# A nanobody interface on an Acetobacteraceae lipocalin-like protein

## The starting design and its pose

The starting design is a 125-residue nanobody modelled against a lipocalin-like domain-containing protein from Acetobacteraceae. All structures and binding effects described here are computed, with no experimental measurement behind them.

Target sequence: MKEKMIGIWRLVQVTARDPEGRIIPSEFGPTPIGTVQFDAERMMAALGDSRPPAAGETRFWVAYTGVWDFDGTVLSTRVDAAHPANRIGTDQVRQVRFEGARVVLQPPLRMVKGVVNHLELAWEKVG

Starting nanobody: QVQLQESGGGLVQAGGSLRLSCAASGHTYIIKKTGWFRQAPGKEREFVGAIRLKDGDTSYADSVKDRFTISRDNAKNTVYLEMNNLKPEDTAVYYCAAGAIGGRRVSDEEWYSYWGQGTQVTVSS

Predicted structure:
Amino acid sequence: MKEKMIGIWRLVQVTARDPEGRIIPSEFGPTPIGTVQFDAERMMAALGDSRPPAAGETRFWVAYTGVWDFDGTVLSTRVDAAHPANRIGTDQVRQVRFEGARVVLQPPLRMVKGVVNHLELAWEKVG
Amino acid sequence: QVQLQESGGGLVQAGGSLRLSCAASGHTYIIKKTGWFRQAPGKEREFVGAIRLKDGDTSYADSVKDRFTISRDNAKNTVYLEMNNLKPEDTAVYYCAAGAIGGRRVSDEEWYSYWGQGTQVTVSS
């Protein structure tokens, strides 16, 4: 099962939905950018908003590395380096489904600006 | 993301038996392994045994091998520790712990991110 994840993937879409299923803006913006890479032992990901930030603000981005595991439906990473640093020492867990050439990763539900977000990140393999 | 609650601890005479339960709630689908650890007063916490949830494979510390058995009930999201032929040396607080990385050494505490609050087991002579 892990063999399906090994390689390099490009972020192609981020979809955020509210609890009623309506599409809402995500923190990654309308044109997200990112790469995730898996080898047999470790993974690394960096992703964010591709847009220039407003004056006085910083661009939204996240990154992390760690040892990973995948059972065919659940992808887990024990994070040992990250931005923001509060992810270090945590497990980052995603539900996974494959859609043709894409893999879709779904993190746990989270609150963003008072709204519960159902987030999906679609990736395409590039190497 | 995952909460663990131990139960079943108590006082038992040497030679007796006791069964501990570790009930998991929350995002239980992330759990790949469940381990039991114990800590006696004034000592470091030590590995007791673990089960990998994918295949049911179990491992035990040498000091409890052939006396303790780990089993599971997936419908209840519960793992059990059956302790037989208890000795005064088994007196400790017993913790269950869960890990989201299944492919690492089960005796190594660093691969367990979720911990119960512990249950006291006291074995009288």

Residues are numbered sequentially along each chain, without an antibody numbering scheme. CDR3 lies across the target's strands. Its I101 packs against target W68, D69, S76 and T77, while its backbone hydrogen-bonds to D69, S76 and R78. Binder W111 rests on target V67 and R78, and binder R104 forms a salt bridge with target E41.

In CDR1, H27, Y29 and I30 touch target P108, Q95 and V93 respectively, and K32 pairs with target D71. Each round edits the current lead, the best design so far, and is judged against it.

## CDR3 and CDR1 across the strands

Round 1 makes G102D, and predicted affinity falls. The CDR3 glycine hydrogen-bonds through its backbone to target D69, whereas the variant has no reliable pose. A side chain may crowd this close approach, and a carboxylate could also repel D69.

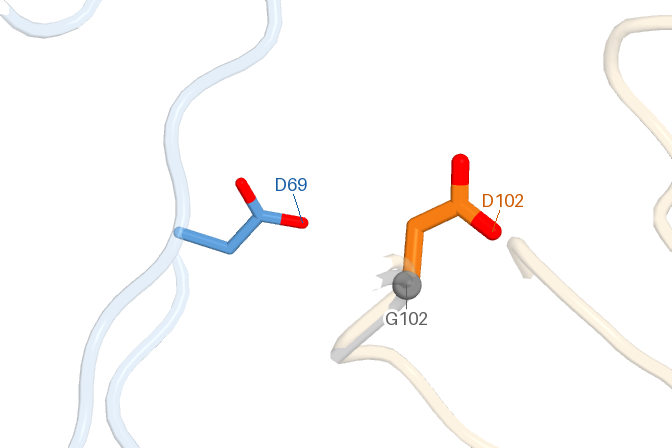
G102D beside target D69, with the old side chain in gray, the new one in orange and target residues in blue, as in all close-ups. In every panel, a dashed line is a polar contact in that particular model; the text follows the consensus of the predictions, so the two can differ.

Round 2 tries Y112R, also in CDR3, and the predicted effect is negative. The tyrosine only grazes target R78, and the arginine variant cannot be placed with confidence. Repulsion between the two arginines is possible, but so light an original contact explains little.

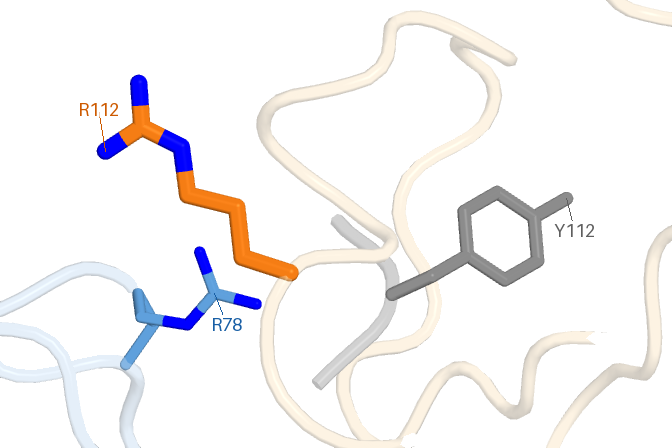
Y112R near target R78, with the variant laid onto the earlier design's pose.

In round 3, I30A+I101L gives much higher predicted affinity and becomes the current lead. In CDR1, the smaller A30 still packs on target V93, which binder Y29 now reaches too, while binder K32 gains target V74. In CDR3, L101 keeps target W68, D69 and S76 and exchanges T77 for V67 and R78. Both loops appear to settle better, although this round cannot divide the credit.

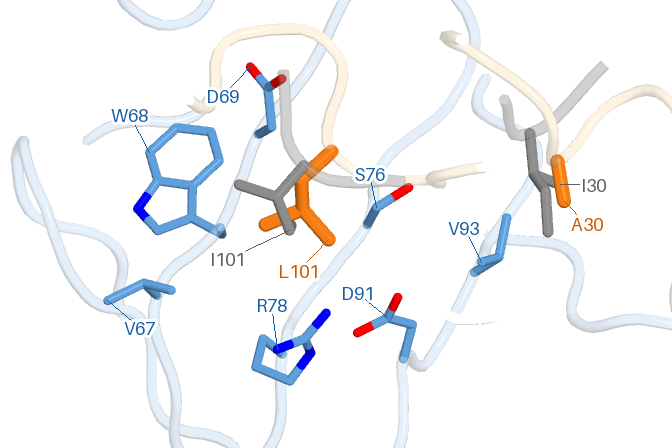
I30A+I101L with target V67, W68, D69, S76, R78, D91 and V93.

Round 4, K32Y+G102V+R104K+W111D, is predicted to destabilize the complex severely. No dependable pose emerges. The edits remove the charge that pairs with target D71, add bulk beside D69, alter the partner of E41 and strip the aromatic ring from V67 and R78. Any of these could contribute.

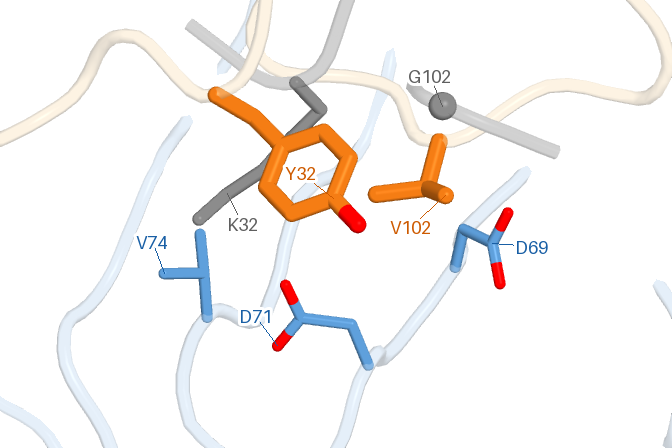
K32Y and G102V with target D69, D71 and V74.

## CDR3 around target D91

With S113L in round 5, predicted affinity drops sharply. The CDR3 serine hydrogen-bonds to target D91, which a leucine side chain cannot do, and the variant's position is uncertain. In this sequence context, nothing appears to compensate for the lost bond.

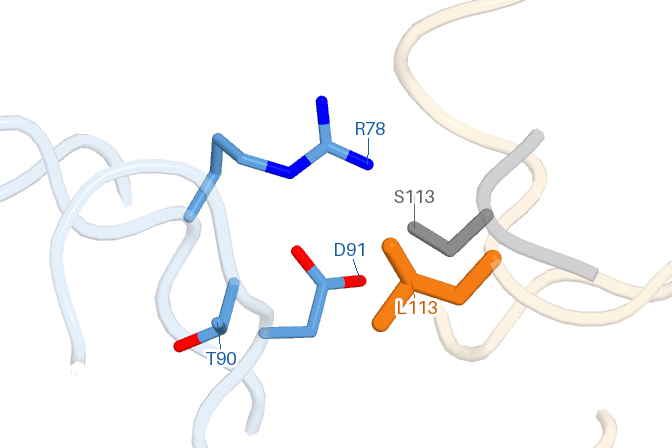
S113L with target R78, T90 and D91.

Round 6 introduces A100L, and the modelled interface deteriorates. The leucine retains alanine's backbone hydrogen bond to target S76 and its packing on D91. The differences appear in CDR1, where Y29 moves from target V93 to V74 and K32 loses V74. Extra bulk in CDR3 may therefore disturb the neighbouring loop.

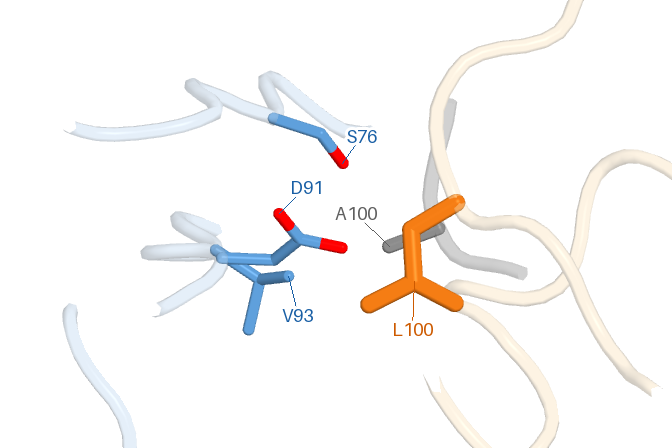
A100L with target S76, D91 and V93.

## CDR1 and the aromatic contacts

Round 7 combines Y29G+L101W+G103S+E110D, with a strongly negative predicted effect. The model finds no convincing pose. The lead's Y29 packs on target V93 and Q95, L101 fills the centre, and the backbones of G103 and E110 bond to target D69 and R78. Losing one ring and forcing in another could both be costly, but neither is isolated.

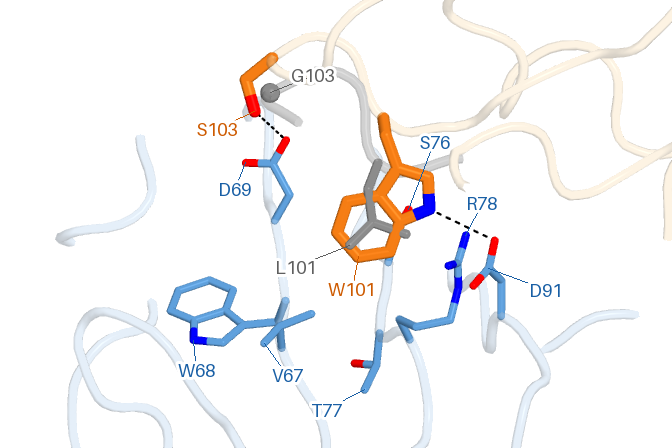
L101W and G103S with target V67, W68, D69, S76, T77, R78 and D91.

Round 8 makes H27V, and predicted affinity rises, so the edit is carried forward. Both residues pack on target P108, and binder Y29 now also touches target V74. A nonpolar side chain plausibly suits the proline ring better than a polar imidazole does.

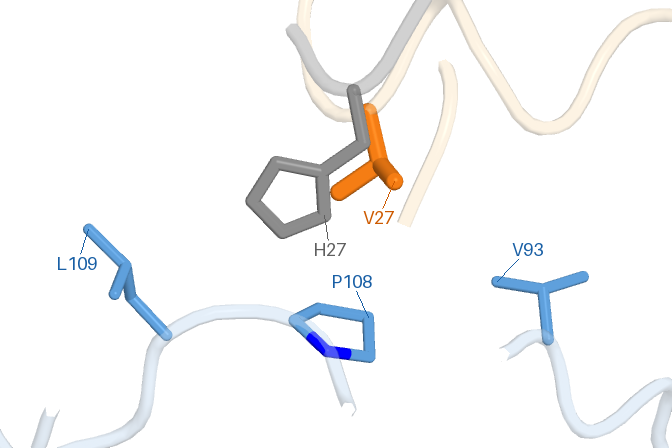
H27V with target V93, P108 and L109.

For L101K+W111E in round 9, predicted affinity is far lower. The two original CDR3 residues both pack on target V67 and R78, and their charged replacements yield no trustworthy pose. This patch probably needs nonpolar cover, even though charged target residues help to form it.

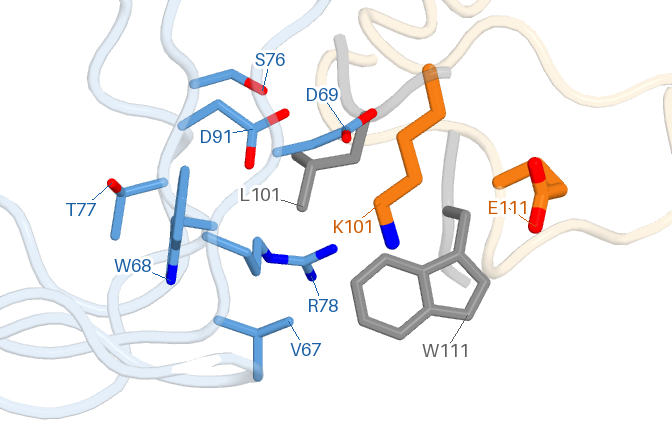
L101K+W111E with target V67, W68, D69, S76, T77, R78 and D91.

In round 10, K54D+W111Y makes the modelled interface deteriorate markedly. K54 in CDR2 brushes target D71, while D54 holds no steady contact. Y111 only skims target V67, where tryptophan packs on both V67 and R78. Binder R104 gains a hydrogen bond to the target W68 backbone but comes near the like-charged target K2. Reduced aromatic packing is a likely cost, though an acid near D71 may also matter.

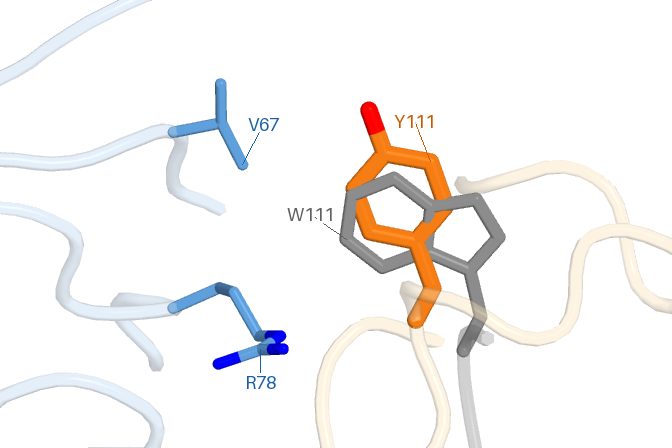
W111Y with target V67 and R78.

Round 11 tests Y29N alone, and predicted affinity falls steeply. The CDR1 tyrosine spans target V74, V93 and Q95, whereas the asparagine variant has no well-defined pose. A short polar side chain presumably cannot cover the two valines as the ring does.

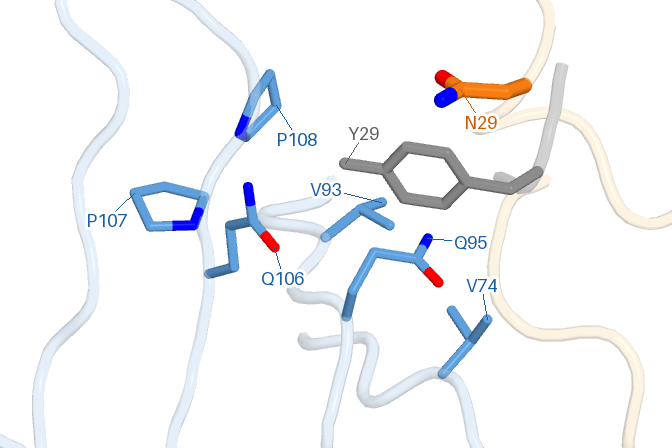
Y29N with target V74, V93, Q95, Q106, P107 and P108.

## The CDR3 centre and the V93 patch

Round 12, L101R+G102L+R104K+Y114H, has a large negative predicted effect. Its placement is unresolved. Within CDR3, it puts a charge in the central packing position, adds bulk beside target D69, changes the partner of target E41 and replaces a tyrosine that scarcely meets target D91. The first two changes resemble earlier unfavourable ones, but their shares are unknown.

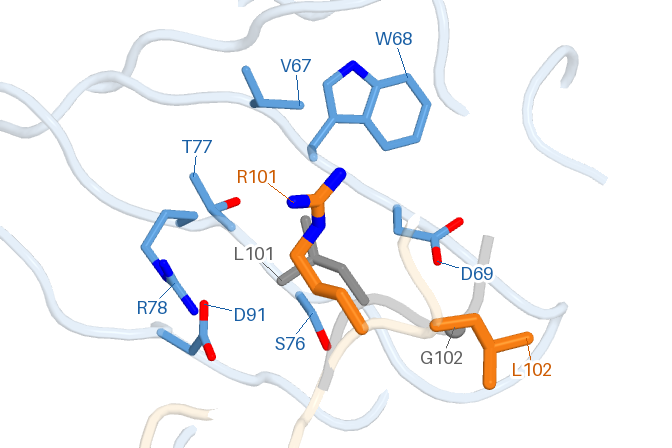
L101R and G102L with target V67, W68, D69, S76, T77, R78 and D91.

Round 13 restores the starting isoleucine with A30I, and predicted affinity is lower. Either residue packs on target V93, but with isoleucine, binder Y29 loses its own contact there. Alanine seems to help by leaving room for the neighbouring ring.

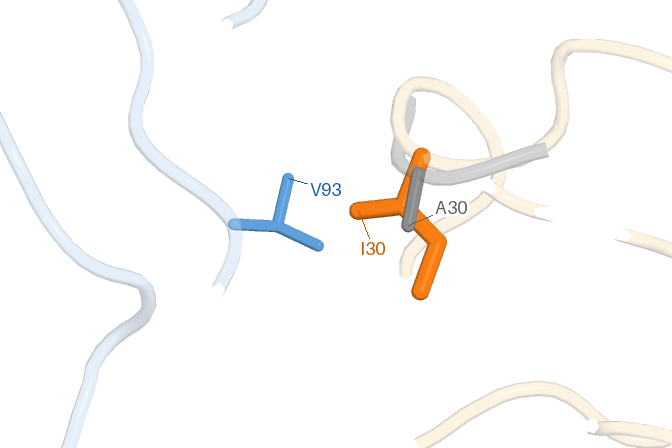
A30I against target V93.

## The surface from V67 to R78

Round 14, V27M+V106L+E110K+S113L, is predicted to stabilize the complex and becomes the current lead. M27 keeps the packing on target P108, and neither residue at binder position 106 makes steady contact. K110 preserves the backbone hydrogen bond to target R78. L113 trades serine's hydrogen bonds to target R78 and D91 for packing on R78, T90 and D91, while binder Y29 loses target V74.

S113L alone was strongly unfavourable in round 5, so its effect evidently depends on the surrounding sequence. No single edit can be credited with this gain.

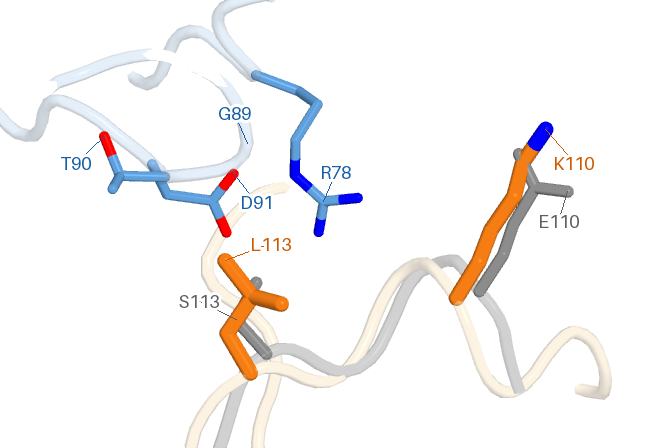
S113L and E110K with target R78, G89, T90 and D91.

Round 15 makes the reversion L101I, and predicted affinity falls. Isoleucine keeps target S76, R78 and D91 and adds T77, but gives up V67, W68 and D69. Binder Y29 regains target V74 without making up the difference. Leucine branches farther from the backbone, which probably lets it bridge both strands.

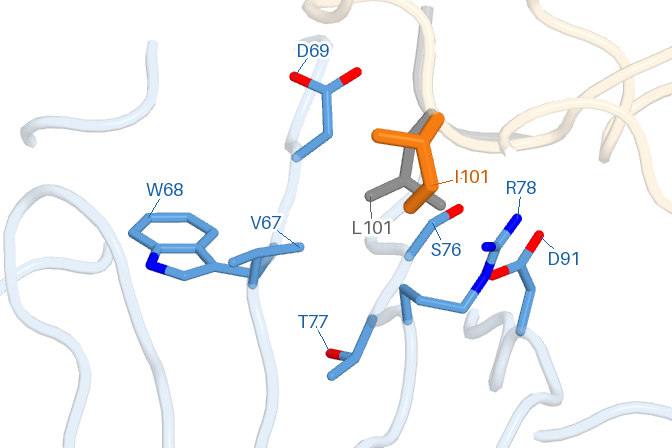
L101I with target V67, W68, D69, S76, T77, R78 and D91.

Round 16 pairs L101Y+R104Y, and predicted affinity is much lower. No credible pose remains. One tyrosine replaces the central leucine, and the other removes the salt bridge to target E41. As with tryptophan in round 7, a ring may fit poorly at position 101, although both tests include other edits.

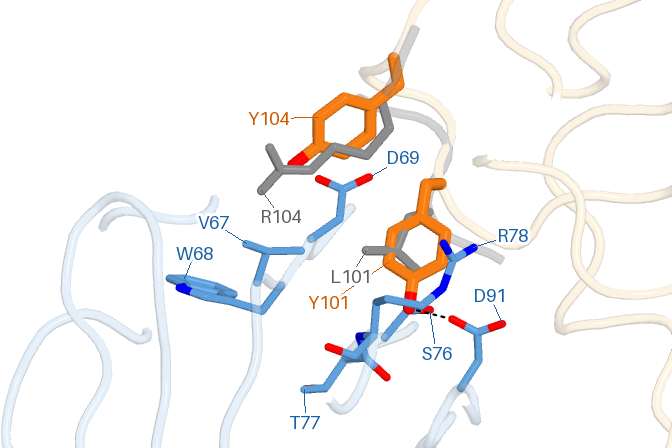
L101Y+R104Y with target V67, W68, D69, S76, T77, R78 and D91.

With R104K in round 17, predicted affinity is essentially unchanged, and the lead keeps its arginine. Lysine still packs on target V67 but loses both the salt bridge to E41 and the unfavourable approach to K2. These changes may cancel, or the bridge may contribute little. R104K is thus an unlikely sole cause of the losses in rounds 4 and 12.

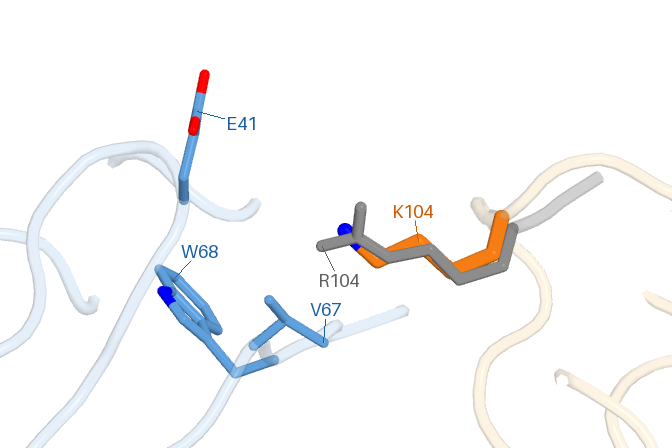
R104K with target E41, V67 and W68.

Round 18 makes K110E, which is predicted to destabilize the complex greatly. The lysine's backbone bonds to target R78, and the glutamate variant cannot be positioned reliably. Earlier leads made the same bond with E110, so the contacts do not explain the loss. Both designs combining E110 with L113 fare very poorly, suggesting that L113 depends on K110.

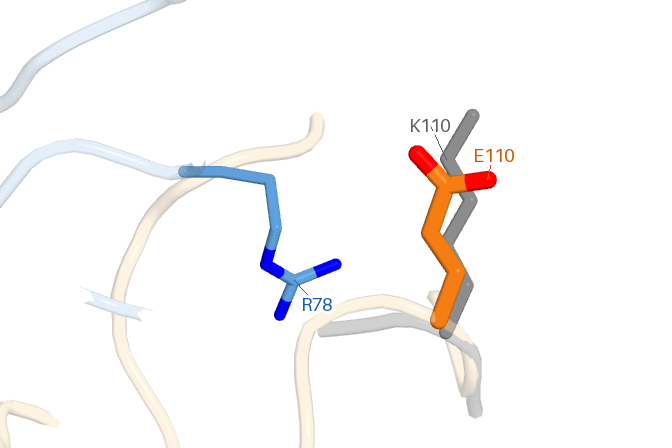
K110E near target R78, with the variant laid onto the earlier design's pose.

## The resulting interface

The best design is the one from round 14, which differs from the start by H27M+I30A+I101L+V106L+E110K+S113L. Its interface is modelled with confidence, and its predicted affinity is far above that of the starting design.

Final nanobody: QVQLQESGGGLVQAGGSLRLSCAASGMTYAIKKTGWFRQAPGKEREFVGAIRLKDGDTSYADSVKDRFTISRDNAKNTVYLEMNNLKPEDTAVYYCAAGALGGRRLSDEKWYLYWGQGTQVTVSS

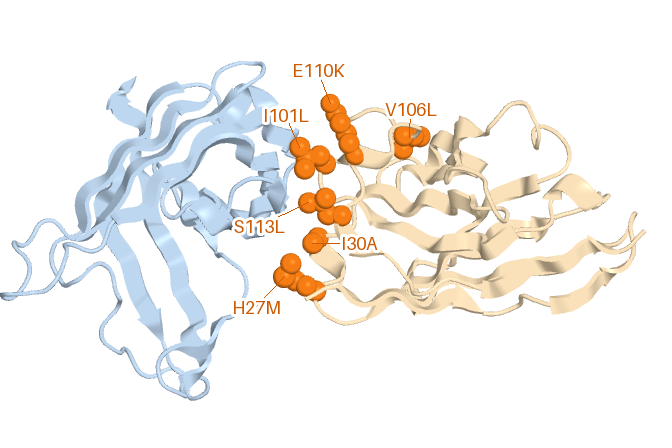
The whole final complex, with the target in pale blue, the binder in pale orange and side chains that differ from the start as orange spheres.

The predictions favour a binder that covers the target's strands with closely fitted, largely nonpolar side chains. In CDR3, leucine at 101 spans target V67 to D69 and S76 to R78, supported by tryptophan at 111. Alanine at 100 and glycines at 102 and 103 suit the backbone hydrogen bonds to target S76 and D69. Leucine at 113 packs on target R78, T90 and D91, but is favoured only in a design that also carries K110. Position 104 accepts arginine or lysine.

In CDR1, the predictions favour a nonpolar residue at 27 against target P108, tyrosine at 29 over V93 and Q95, and a small residue at 30. Lysine at 32 complements target D71, though it is never changed alone.

The clearest things to avoid are extra bulk at 30 or 100, isoleucine at 101, aspartate at 102, asparagine at 29, arginine at 112, and E110 together with L113. Charged or aromatic residues at 101 and replacements for W111 also appear unfavourable, on evidence from combined edits only.